The binder covers a patch near the start of the target chain, where exposed aromatic and aliphatic side chains sit on strands and loops, and extends across a more charged border to a nearby helix. The target is a serine/threonine protein kinase from Bacillaceae, possibly just one domain of it, and the binder is an 81-residue minibinder that meets it with two helices. Every structure and outcome here is computed, and none has been tested in the lab.

Target sequence: MNHSVPTWYLEDFCVQYLNNIPYKLKSPFDFSFMEQYGEVFKIYDDQDSGNICFGVKNGDKKYFIKFAGAPTEQYSGKPEDAIARLKSAVPIYQDLAHPNLIRFIKAKEVEKGFAAIFEWTDAECMGRMYPMSREKFLQMPDRTRIEVFNDILAFHIHVIKQGYVAIDFYDGSILYDFGTKKTLICDIDFYAKMPYVNTMGRMWGSSRFMSPEEFTLGADIDEITNVYLIGAVAFALFGGETDRSAEKWRLGDELYKVALKAVDDNRNKRQQSLSEFEREWNKACLNKL

Starting binder: LTAEEFRKILRATLRQLLDVHRQIYITEYDLSDEENSPEPNSDDKKARIAAHKARLVALRAEFIRLPILARKYFDMYKAAQ

Binder helix 1 runs across target Leu10, Phe13, Val15 and Pro22, then past Lys42 toward Met132 and Lys136. Helix 2 lies over target Trp8 and Pro22. Each variant is made from, and compared with, the working design, meaning the highest-ranked sequence up to that point.

## Variant 1: P67Y

Binder Pro67, in helix 2, only grazes target Trp8 and Tyr17. With tyrosine here, predicted binding is far weaker, and the mutation is dropped. The model cannot place the binder with confidence, so there are no new contacts to read. A light contact need not mean spare room, and the large ring probably does not fit between the helix and the target.

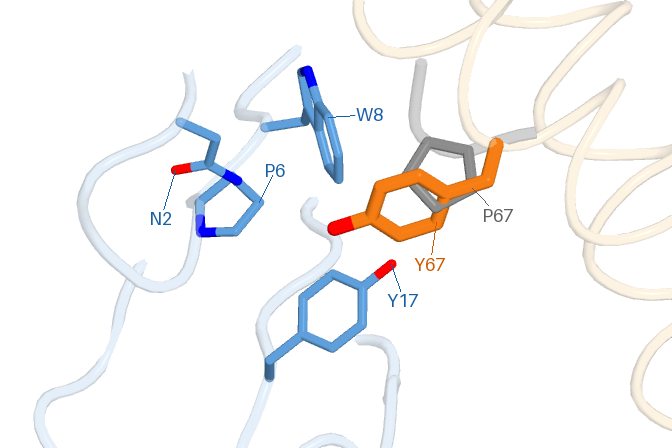
P67Y laid onto the earlier design's pose near target Pro6, Trp8 and Tyr17, with the old side chain gray, the new one orange and target residues blue. The close-ups each come from a single predicted structure, whose polar contacts are dashed; only those that persist from model to model count as bonds in the text.

## Variant 2: A70K

Binder Ala70, about a turn further along, rests against target Trp8. The lysine variant ranks far lower, so alanine stays. No reliable pose emerges. The likely trouble is that a long, charged side chain replaces a methyl group lying directly against the indole ring.

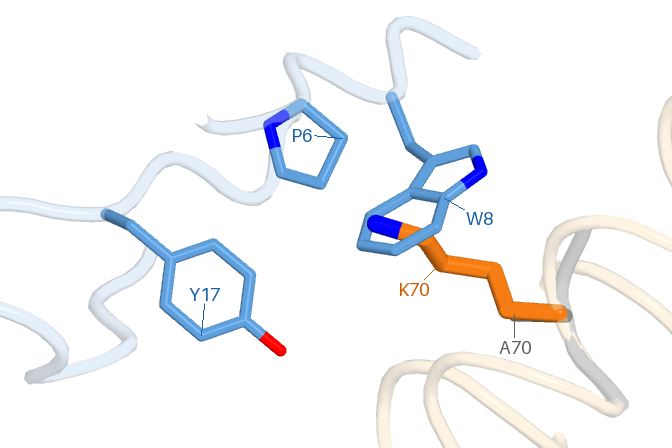
A70K superimposed on the earlier pose, beside target Pro6, Trp8 and Tyr17.

## Variant 3: A70Y

The same alanine on target Trp8 now becomes tyrosine. This variant scores far below the working design and is set aside. Its placement is also uncertain. Since both a charged chain and a neutral aromatic do badly here, size is the simplest explanation: helix 2 seems to need a close approach to Trp8.

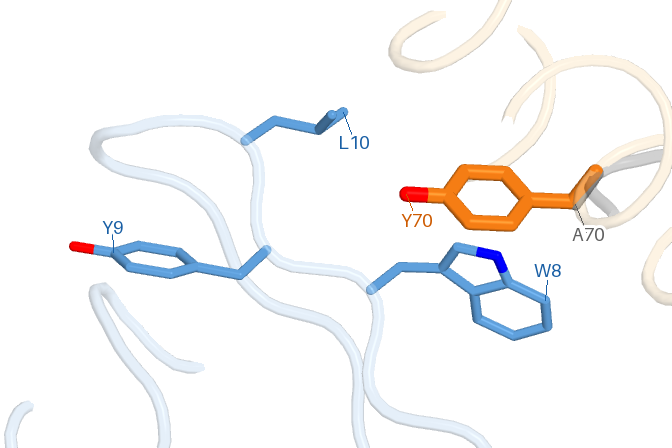
A70Y laid onto the earlier pose, with target Trp8, Tyr9 and Leu10.

## Variant 4: L10T

Binder Leu10, in helix 1, sits against the target's own Leu10. Threonine makes the modelled interaction stronger, and L10T enters the working design. Thr10 keeps that contact, while binder Arg7 gains packing against target Glu11 and binder Phe74 reaches target Leu10. The shorter side chain may let its neighbours settle closer to the surface.

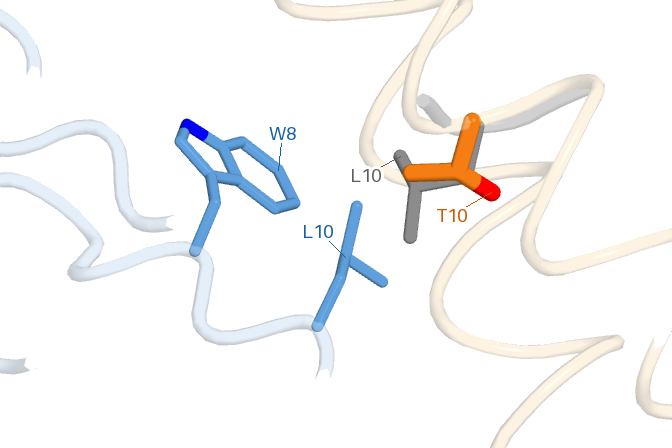
L10T beside target Trp8 and Leu10.

## Variant 5: R71Q

Binder Arg71, in helix 2, makes only glancing contact with target Trp8. The glutamine variant ranks higher, so R71Q is carried forward alongside L10T. Gln71 lies against Trp8 and forms a hydrogen bond to it. Binder Pro67 also closes onto Trp8, and binder Leu17 onto target Pro22. A shorter, neutral amide plausibly suits the edge of this hydrophobic patch, supplying a polar contact while allowing tighter packing.

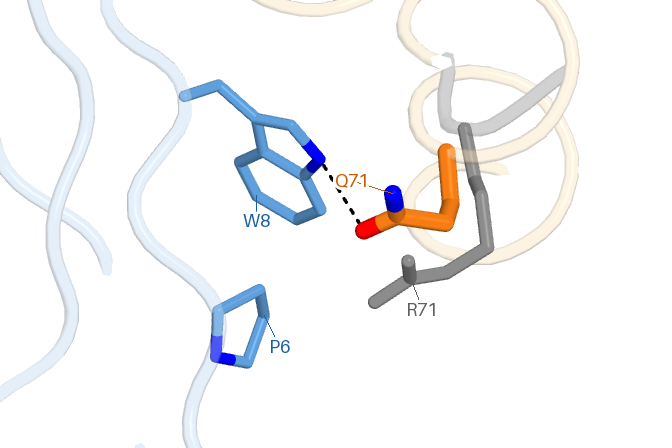
R71Q with target Pro6 and Trp8.

## Variant 6: L14F

Binder Leu14 nestles among target Trp8, Phe13 and Val15. With phenylalanine, the design is less likely to bind, by the model, and leucine is retained. Phe14 touches the same residues, but binder Leu18 loses target Val15, and binder Pro67 and Ala70 both come off Trp8. The bigger ring appears to prop the interface open, keeping its own contacts at its neighbours' expense.

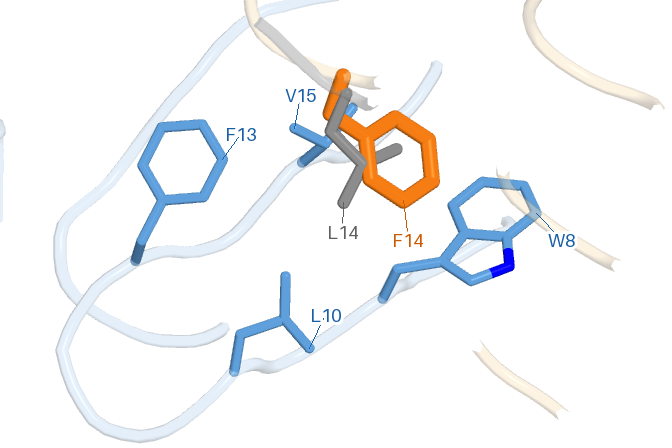
L14F among target Trp8, Leu10, Phe13 and Val15.

## Variant 7: R15V

Binder Arg15 lies along target Phe13 and forms a salt bridge with target Glu73. Valine leaves predicted binding about the same, and the working design keeps arginine. Val15 only brushes Phe13 and cannot form the ion pair. That pair may be worth little overall, as is common where water competes for exposed charges.

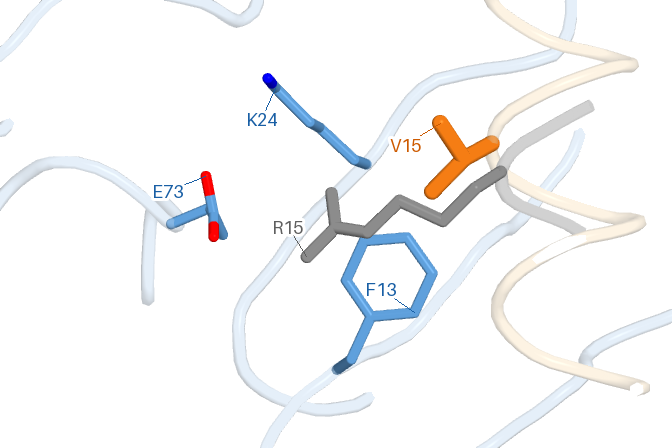
R15V with target Phe13, Lys24 and Glu73.

## Variant 8: T10W

Binder Thr10, which contacts target Leu10, is replaced by tryptophan. The modelled interaction gets much weaker, so threonine remains. There is no trustworthy pose to inspect, but the series suggests a size preference: threonine ranks above leucine, and the much bulkier tryptophan falls far below threonine.

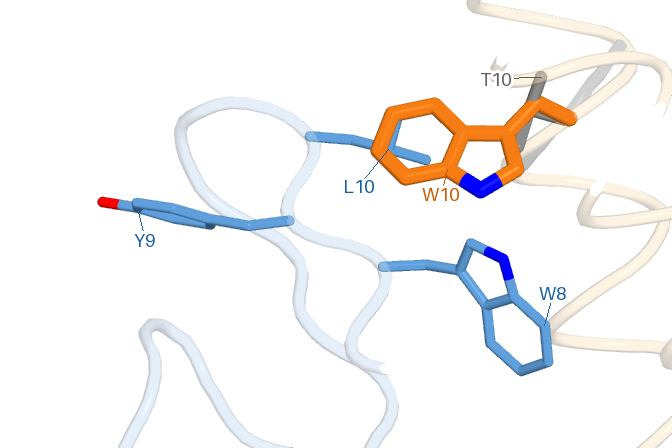
T10W overlaid on the earlier pose, near target Trp8, Tyr9 and Leu10.

## Variant 9: Y25E and D30M

Further along helix 1, binder Tyr25 leans on target Lys42, and binder Asp30 on target Met132. With glutamate at 25 and methionine at 30, the variant scores above the working design, and both mutations are kept. Glu25 still lies against Lys42 and adds a salt bridge to it, while Met30 gives Met132 a nonpolar partner in place of a carboxylate. Either better chemical match could explain the gain, and this comparison cannot separate them.

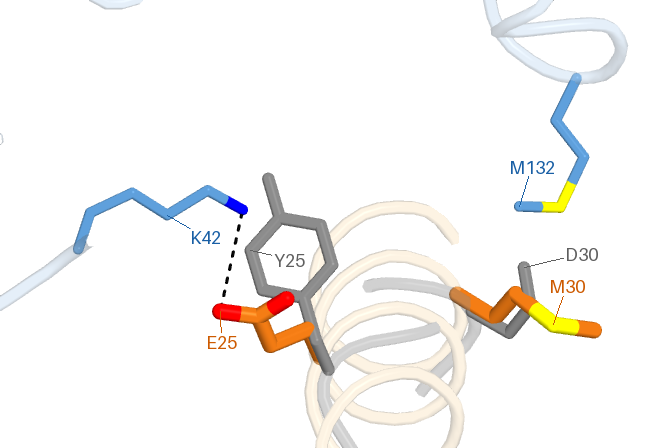
Y25E and D30M with target Lys42 and Met132.

## Variant 10: H21F

In the working design, binder His21 rests on target Pro22. Phenylalanine ranks about level with it and is not adopted. Phe21 contacts both target Ile21 and Pro22, but binder Glu25 loses its packing against target Lys42. The gain and the loss may simply cancel.

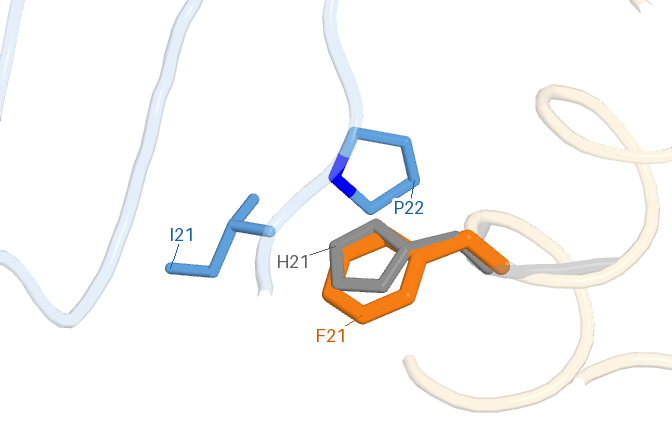
H21F next to target Ile21 and Pro22.

## Variant 11: R11H and L17R

Binder Arg11 lies against target Phe13 and pairs with target Glu73, while binder Leu17 touches target Pro22. Changing them to histidine and arginine makes the design far less likely to bind, by the model, and neither mutation is kept. The binder has no dependable placement. Histidine may be too short and too weakly charged to replace Arg11, or Arg17 may force a charge into a nonpolar contact. Either or both could be responsible.

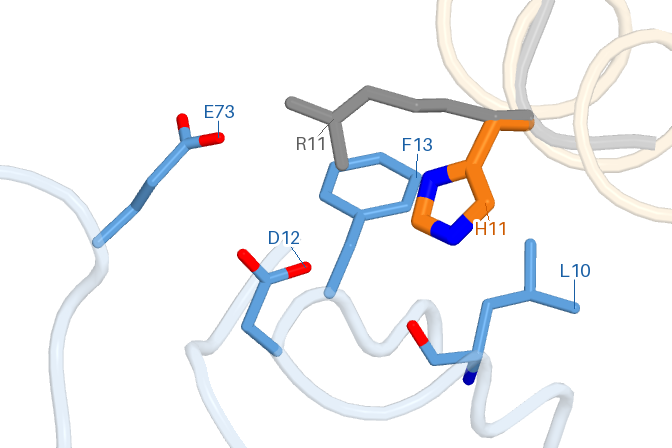
R11H laid onto the earlier pose, with target Leu10, Asp12, Phe13 and Glu73.

## Variant 12: F63M

Binder Phe63 meets target Pro22 from helix 2. The modelled interaction is essentially unchanged with methionine, so phenylalanine stays. Met63 still covers Pro22, although binder Leu17 loses its contact there. A flexible hydrophobic chain apparently serves about as well as a ring.

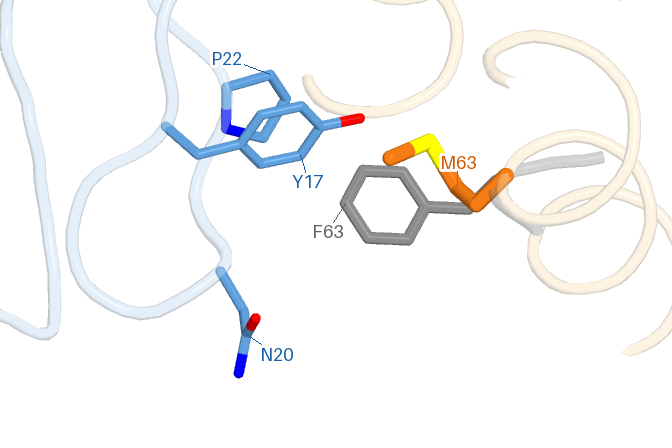
F63M near target Tyr17, Asn20 and Pro22.

## Variant 13: Y77Q

Near the end of helix 2, binder Tyr77 sits against target Leu10. The glutamine variant scores on a par with the working design, which is left as it is. Gln77 hardly reaches Leu10. Elsewhere, binder Arg7 gains a salt bridge with target Glu11, and binder Arg11 trades its bridge with target Glu73 for a hydrogen bond to the backbone of target Leu10. These shifts may offset the lost packing, or that packing may matter little.

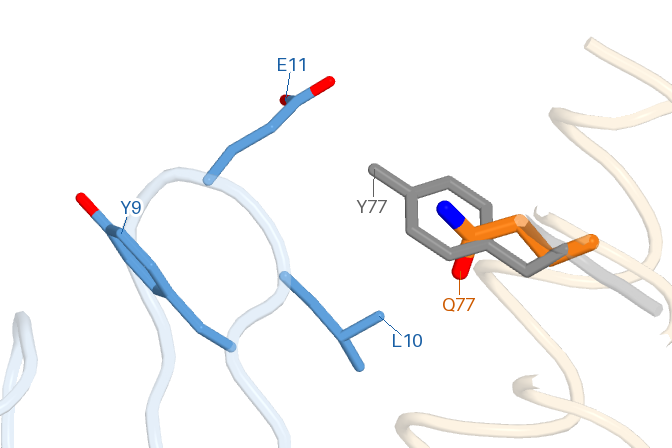
Y77Q with target Tyr9, Leu10 and Glu11.

## Variant 14: F74W

Binder Phe74 spans target Trp8 and Leu10. Tryptophan makes no real difference to predicted binding and is not carried forward. Trp74 keeps the same partners. Unlike binder position 70, this site seems to have room for a larger side chain, though the extra surface brings no evident benefit.

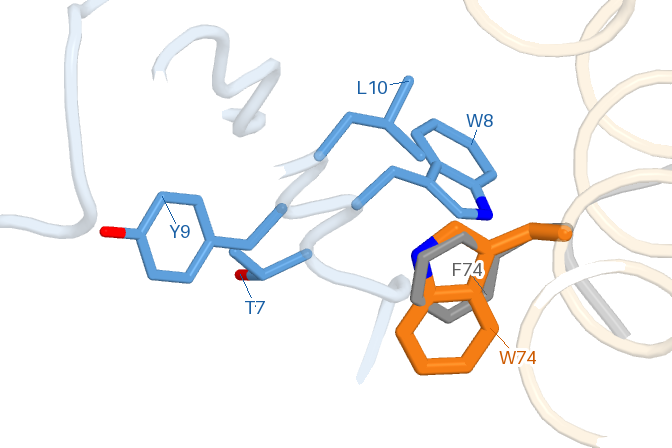
F74W beside target Thr7, Trp8, Tyr9 and Leu10.

## Variant 15: E25Q

Binder Glu25 contacts target Lys42 through both packing and a salt bridge, and glutamine removes the charge while keeping roughly the shape. The ranking holds steady, and glutamate stays. Gln25 only skims Lys42, which suggests that the salt bridge contributes little.

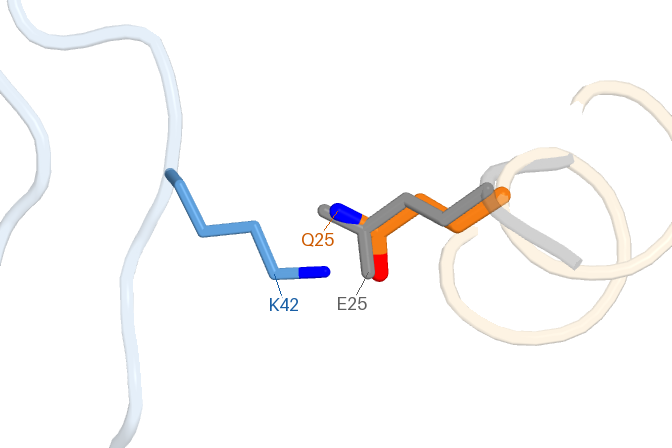
E25Q beside target Lys42.

## Variant 16: E25S

Serine takes away both the charge and the length with which binder Glu25 engages target Lys42. By the model, this variant is about as likely to bind as the working design, which again stands. Ser25 has no consistent contact with the target, so the Lys42 interaction looks dispensable. The gain in variant 9 may therefore come from Met30 or from removing Tyr25, although neither change is tested alone.

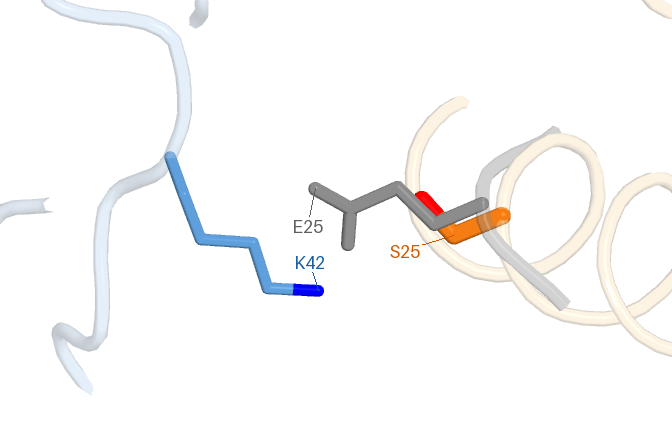
E25S with target Lys42.

## The final design and what the target wants

The best design overall is variant 9, which carries L10T, Y25E, D30M and R71Q. It ranks far higher than the starting binder, and its interface is predicted with confidence.

Final binder: LTAEEFRKITRATLRQLLDVHRQIEITEYMLSDEENSPEPNSDDKKARIAAHKARLVALRAEFIRLPILAQKYFDMYKAAQ

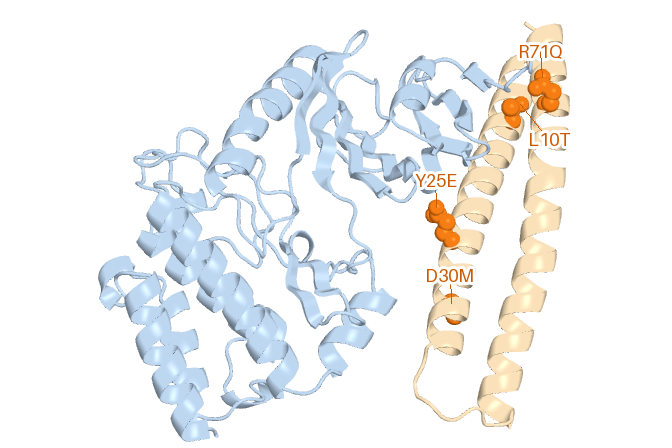
The whole final complex, with the target pale blue, the binder pale orange and the side chains that differ from the start shown as orange spheres.

The predictions favor a close fit over the hydrophobic patch formed by target Trp8, Leu10, Phe13, Val15 and Pro22. On binder helix 1, Leu14 and Leu18 sit at its centre, with leucine preferred to phenylalanine at 14 and position 18 untested. Position 10 does best with compact threonine. On helix 2, the favored arrangement around target Trp8 is small residues at 67 and 70, a hydrogen-bonding glutamine at 71 and an aromatic at 74. Binder Leu17 and a hydrophobic residue at 63 cover target Pro22.

Toward the target's helix, the favored design sets binder Met30 against target Met132. It also retains the hydrogen bond from binder Tyr29 to target Glu124 and the salt bridge from binder Asp33 to target Lys136, though no variant probes those. Binder positions 15, 21, 25 and 77 tolerate the single substitutions tried, even where a salt bridge disappears.

The main thing to avoid, on these predictions, is added bulk at binder positions 10, 14, 67 and 70, where the helices approach target Trp8 and Leu10. Binder Arg11 and Leu17 are also best left in place until their roles can be told apart.